Student: The target is a DUF2505 family protein from a Myxococcales bacterium.

Target sequence: MSHVFACSPAELLSVLDDPSFDERMSARTGVVREVLERKEDESGSYVRFRVTANKEIPAVMAKAIGADRIRYEQESRRAAGSTTLAWTIIPMVLASKFQGSGTTTVRATATGCERVIEGELVVKVPIVGKQMEAKLLESVEESYNQAAALAAEMLAERAAGA

Starting binder: SEEEEVEELFKKLIDRHDVVEVLAFLIYYIIRTDDDDDDETKAKVIKVLKEALKNGDEPGTSSLFF

The two are predicted to dock like this:
Amino acid sequence: MSHVFACSPAELLSVLDDPSFDERMSARTGVVREVLERKEDESGSYVRFRVTANKEIPAVMAKAIGADRIRYEQESRRAAGSTTLAWTIIPMVLASKFQGSGTTTVRATATGCERVIEGELVVKVPIVGKQMEAKLLESVEESYNQAAALAAEMLAERAAGA
Amino acid sequence: SEEEEVEELFKKLIDRHDVVEVLAFLIYYIIRTDDDDDDETKAKVIKVLKEALKNGDEPGTSSLFF
Repeated sequence: MSHVFACSPAELLSVLDDPSFDERMSARTGVVREVLERKEDESGSYVRFRVTANKEIPAVMAKAIGADRIRYEQESRRAAGSTTLAWTIIPMVLASKFQGSGTTTVRATATGCERVIEGELVVKVPIVGKQMEAKLLESVEESYNQAAALAAEMLAERAAGA
Repeated sequence: SEEEEVEELFKKLIDRHDVVEVLAFLIYYIIRTDDDDDDETKAKVIKVLKEALKNGDEPGTSSLFF
């Protein structure tokens, strides 16, 4: 999937890398990110964060799972000079059953830029895994649409001097 | 078959619940049935999931991602 923006790749990346972007995404979605580790050097950047779902899970399930919300970690890497971010999902439970990885790339176009999102979510569970994958993918797509909407808002704010 | 029953149950759960709840149901099923693969444990787990289906709510806003 992809979204287009009327700005340069550098302008879009500046918005996406703005610390307030994550804060505002969290405020509108209720999904919490906590940075666990951050490294940056002349070869590139790395971030690992814990993500907490925006909803408590039912009590019977919470007791069996040992947590009141679903959490996972995400690693993200970008080489210096690159517009491609590589991301990997690290589940906190049943890591052998759930896998996710992909990339986002920002590229120049004739009228601005385009952010291209590619990846896979794999649920290694017989019978229902493909249906669960589809449900998860639908949620991921909605989240990227919300991220694009916020990025456009922030670009408009910067243009207006707000 | 039991496998067909579980498949149909999860199809209905996926249709009636948000992504966070369905993922929790799936993790619960896997954890409870992985090490205790007896008929009594499976029946208890299926009963809990059928109660969740009866109590299914309107789709809410839930997310794991941004």

All structures and outcomes here come from computation, with nothing measured experimentally.

Binder L49, in helix 3, only grazes target M61. Is L49F predicted to be affinity-enhancing, affinity-reducing or affinity-neutral?

Tutor: Affinity-neutral in the model, so the starting design remains the parent. F49 has no lasting contact with the target, which suggests the position is too peripheral for a larger hydrophobic side chain to help.

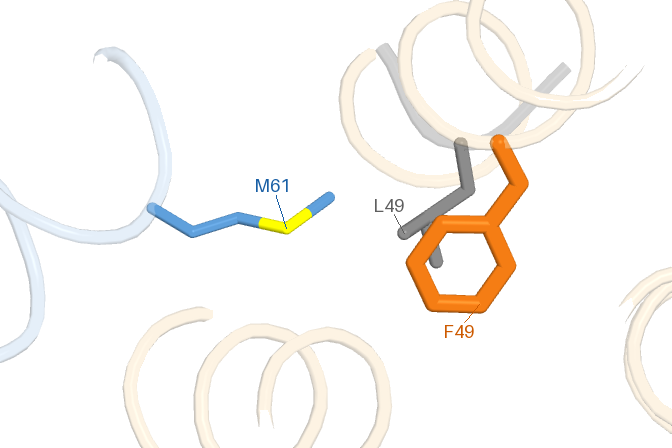
L49F near target M61, with the old side chain in gray, the new one in orange and target residues in blue. Dashes in these pictures mark polar contacts in a single prediction; only those that persist from model to model count as bonds in the text.

Student: Binder loop residue S63 hydrogen-bonds to target N54 and S143. Is the S63N variant predicted to improve on the parent?

Tutor: No, it is roughly equal and is not kept. Asparagine preserves the bonds to N54 and gives up S143, but reaches the backbone of target T29. The trade in polar partners seems to come out even.

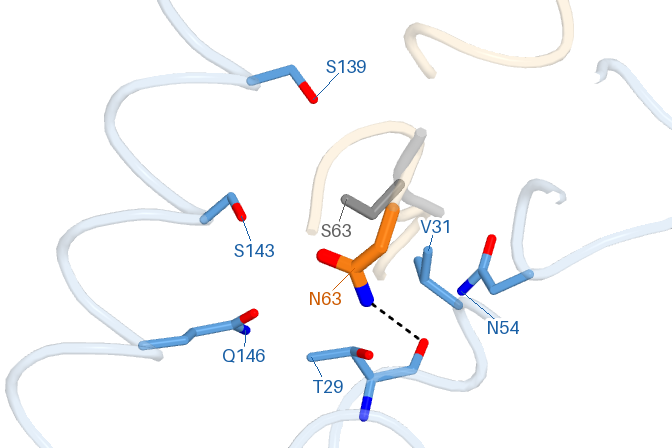
S63N with target T29, N54 and S143.

Student: In the same loop, S62 rests against target K55. True or false: with S62G, the binder is expected to bind less well than the parent.

Tutor: False; predicted binding is better, and this becomes the parent. Glycine only brushes target N54 and K55, and binder S63 loses its bond to target S143. However, binder T61 gains a hydrogen bond to N54, while binder V20 and A24 now meet target K55 and M61, respectively. Glycine's small size and backbone freedom may let its surroundings settle closer.

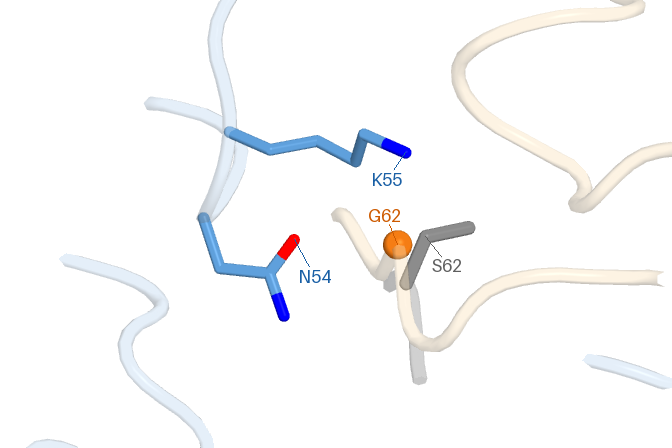
S62G beside target N54 and K55.

Student: Binder V22, in helix 2, packs against target M132. Is V22S likely to hurt the interaction?

Tutor: No, the modelled interaction stays about the same, and we keep V22. Serine still touches M132, so this contact apparently tolerates a small polar residue.

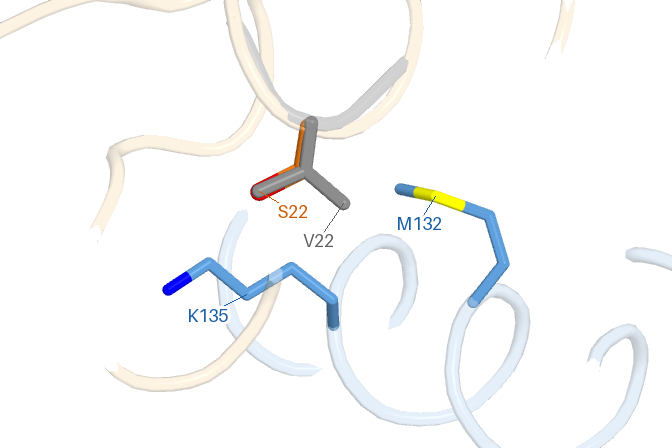
V22S with target M132 and K135.

Student: F10, in binder helix 1, lies against target V128. After F10M, does the binder bind more or less avidly?

Tutor: Less avidly, the prediction suggests, so F10 stays. Methionine hardly reaches V128, and binder A24, Y28 and I30 lose their contacts with target M61, V60 and V125, respectively. The broad, rigid ring may brace the binder in a way that a flexible side chain cannot.

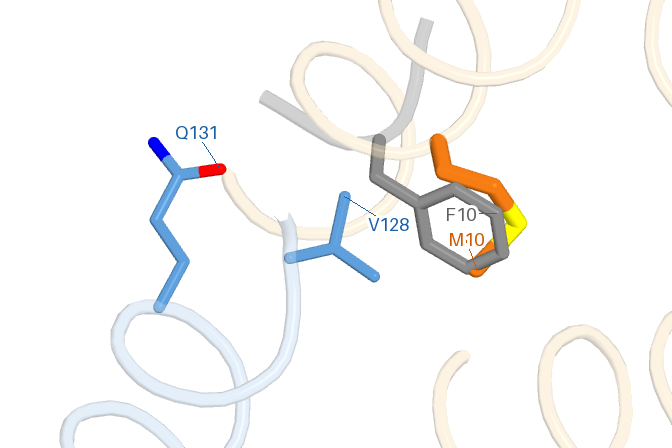
F10M with target V128 and Q131.

Student: On the same helix, E7 touches target I127. Is the E7Y variant expected to bind worse?

Tutor: No, better by the prediction, and it becomes the parent, with S62G carried along. Tyrosine keeps I127, adds packing against target Q131 and makes a backbone-mediated hydrogen bond with it. An aromatic ring probably suits the hydrophobic I127 better than a charged carboxylate does.

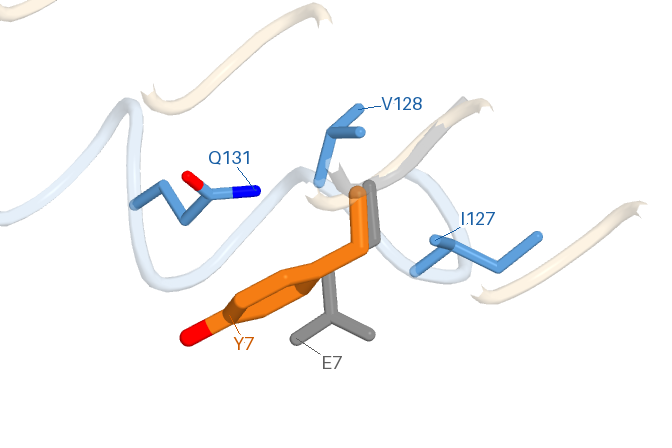
E7Y with target I127, V128 and Q131.

Student: I27, in binder helix 2, nestles among target I65, V93, L94 and F98. How would you categorise the predicted effect of I27L on affinity?

Tutor: Neutral, so I27 remains. Leucine holds on to I65 and F98 but loses V93 and L94. Keeping a hydrophobic side chain of the same size may matter more here than its exact branching.

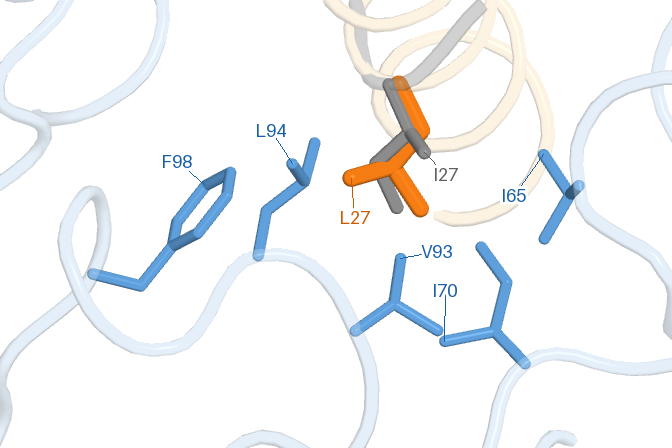
I27L among target I65, V93, L94 and F98.

Student: L64, in the binder's tail, packs against target A53, I70 and Y72, and also hydrogen-bonds to Y72. Is L64F a predicted improvement?

Tutor: No, it comes out about level, and the parent is unchanged. The ring retains those contacts and adds target L136, while binder F66 gains a bond to target S143. But binder V20, F65 and F66 stop packing against target A53, Y72 and S26, respectively. The extra bulk seems to redistribute contacts without a net gain.

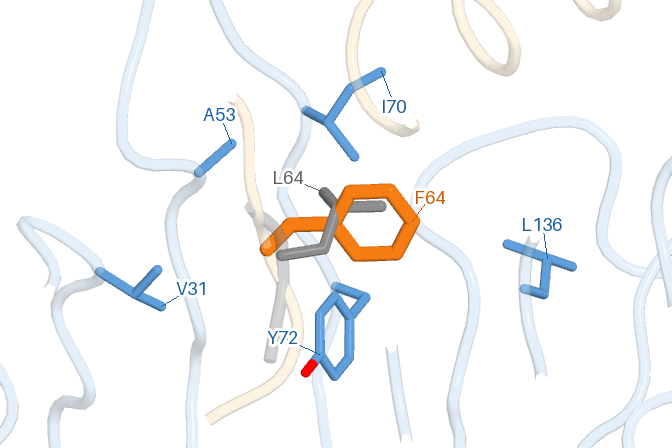
L64F with target A53, I70, Y72 and L136.

Student: F25, in binder helix 2, sits against target M61. True or false: F25L weakens predicted binding.

Tutor: True, it binds less well in the model and is dropped. Leucine still touches M61, but neighbouring binder A24 no longer does. Phenylalanine's large nonpolar face may be needed to hold the methionine snugly against this helix.

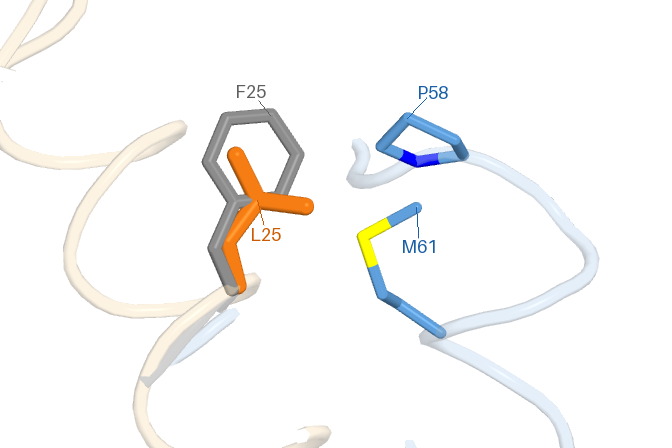
F25L with target P58 and M61.

Student: Binder E21, also in helix 2, packs against target K55 and forms a salt bridge with it. Is E21I likely to hurt?

Tutor: Yes, it is predicted to hurt, so E21 stays. Isoleucine still touches K55 but cannot pair with its charge, which is the likeliest cause. Binder Y7 and K11 also lose their hydrogen bonds to target Q131, and binder A24 comes away from target M61.

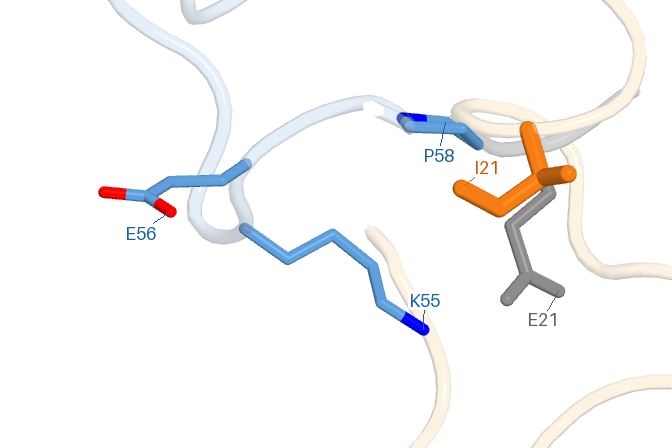
E21I with target K55, E56 and P58.

Student: V19, at the start of binder helix 2, contacts target K135, L136 and S139. Does V19P make binding more or less avid?

Tutor: Less avid, as modelled, and V19 is retained. Proline keeps K135 and S139 but misses L136. It is often comfortable at the start of a helix, so the lost hydrophobic contact may matter more than its backbone constraints.

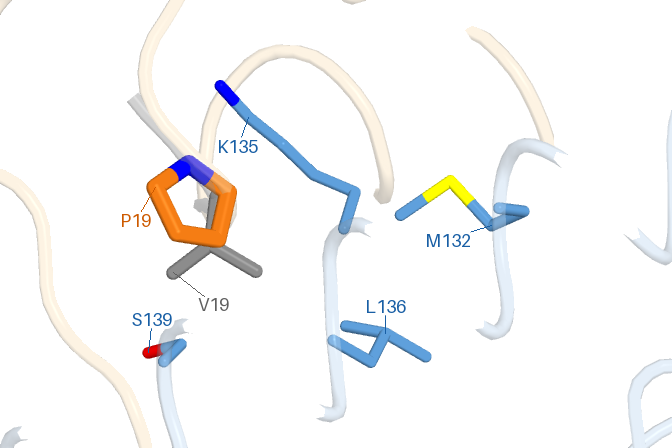
V19P with target K135, L136 and S139.

Student: Back to binder F25 and its contact with target M61. Is the F25H variant expected to bind worse than the parent?

Tutor: Yes, far worse in the prediction, so it is discarded. Histidine touches M61, but binder A24 again loses that contact, and the bonds from binder Y7 and K11 to target Q131 disappear. Taken with F25L, this suggests that both size and hydrophobicity count: leucine is smaller than phenylalanine, while histidine is smaller and polar too.

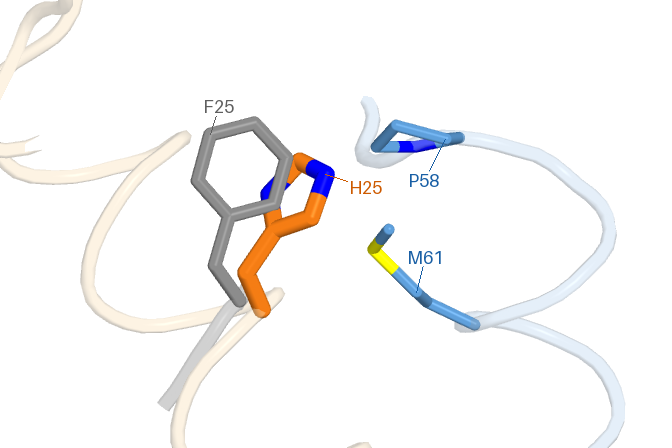
F25H with target P58 and M61.

Student: E4, in binder helix 1, has no persistent contact with the target. Which category does the prediction give E4D: enhancing, reducing or neutral?

Tutor: Neutral, and the parent stands. Aspartate makes no steady contact either, and shortening an acidic side chain away from the interface would be expected to do little.

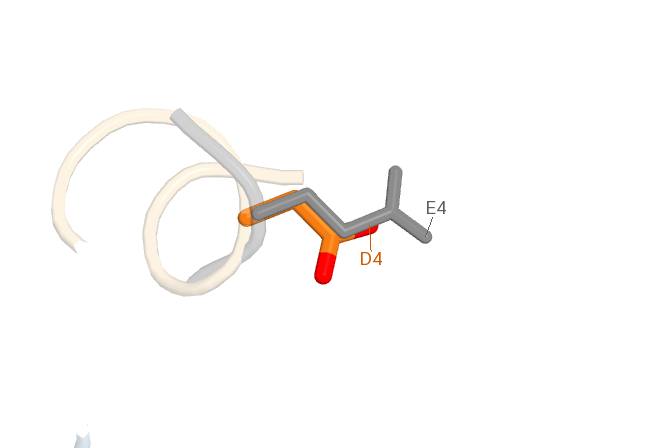
E4D, with no target residue near enough to show.

Student: In the current parent, binder S63 hydrogen-bonds to target N54 but no longer to S143. Is S63N predicted to be an improvement in this setting?

Tutor: No, roughly equal again, so serine stays. Asparagine keeps the N54 bonds and this time leans on target V31. Those bonds involve the backbone, which may explain why either side chain serves.

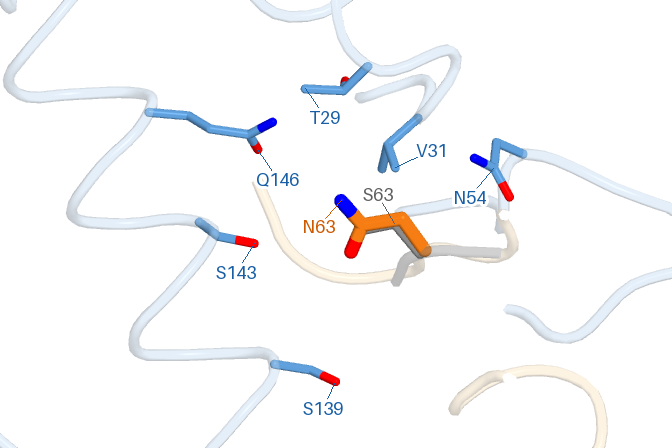
S63N with target T29, V31 and N54.

Student: I30, in binder helix 2, packs against target L94 and V125. True or false: I30L lowers the expected affinity.

Tutor: False; it is predicted to bind about as well, and is not adopted. Leucine meets the same partners, although binder I31 loses touch with L94. This hydrophobic patch appears to accept either isomer.

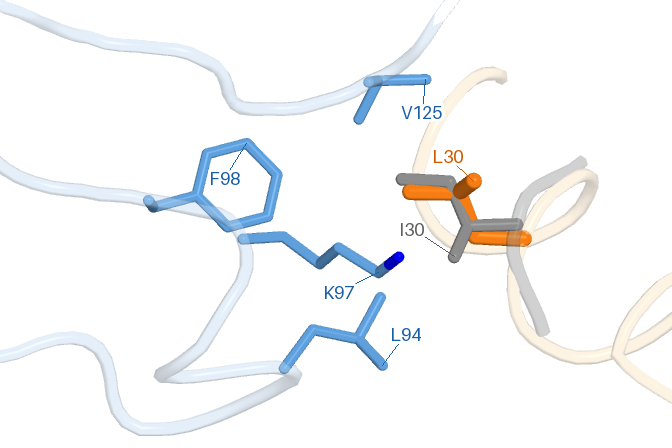
I30L with target L94, F98 and V125.

Student: The binder's C-terminal F66 contacts target D22, M25, S26, V31 and R33, with a backbone-mediated hydrogen bond to R33. Is F66I likely to hurt?

Tutor: No, the predicted interaction holds roughly steady, and F66 remains. Isoleucine keeps packing against M25, V31 and R33 but loses D22, S26 and the hydrogen bond. The contacts alone do not explain why those losses cost so little.

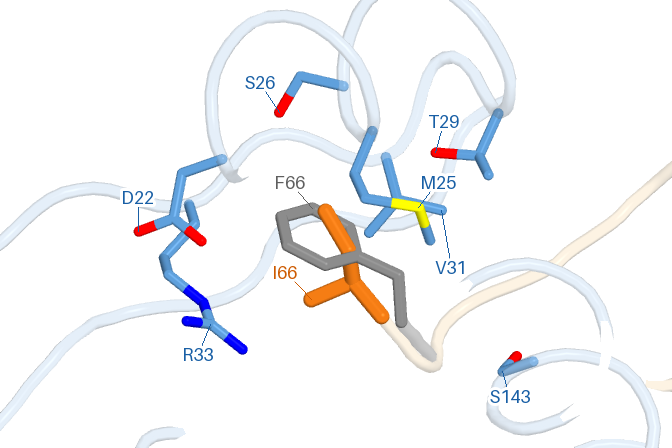
F66I with target D22, M25, S26, V31 and R33.

Student: Which design comes out best overall?

Tutor: The one carrying E7Y+S62G. It is predicted to bind far better than the starting design, and its interface is modelled with confidence.

Final binder: SEEEEVYELFKKLIDRHDVVEVLAFLIYYIIRTDDDDDDETKAKVIKVLKEALKNGDEPGTGSLFF

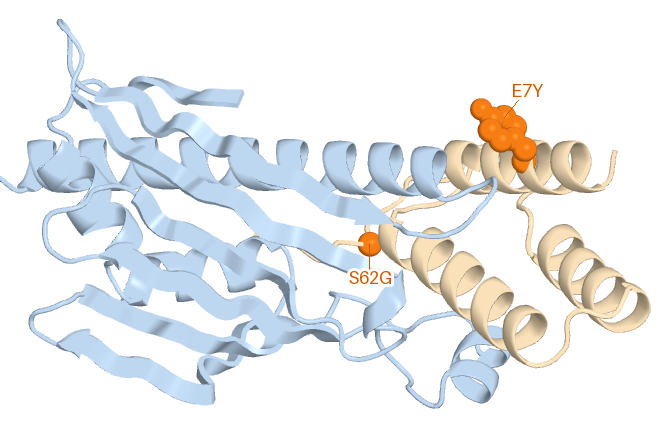
The whole final complex, with the target in pale blue, the binder in pale orange and the E7Y+S62G positions as orange spheres.

Student: What does this target want from a binder?

Tutor: The predictions favor a largely hydrophobic helix 2 with charged support. Binder F25 on target M61 is especially sensitive and does best with a large nonpolar ring. Binder V19 reaches target L136, and binder L23, L26, I27, I30 and I31 cover the patch around target I65, L94, F98 and M132, with leucine tolerated at 27 and 30. An acidic residue is favored at binder position 21, facing target K55. Binder D18 also pairs with K55, and D34 with target K97, though neither is varied here.

On helix 1, the predictions favor aromatic rings at binder positions 7 and 10, against target I127, V128 and Q131. In the tail, they favor glycine at 62, followed by backbone hydrogen bonding from 63 to target N54 and hydrophobic residues at 64 to 66.

The changes they disfavor in the binder are a smaller or polar residue at 25, loss of the charge at 21, methionine at 10 and proline at 19. The swaps tried at 4, 22, 49, 63, 64 and 66 bring no clear predicted gain or loss.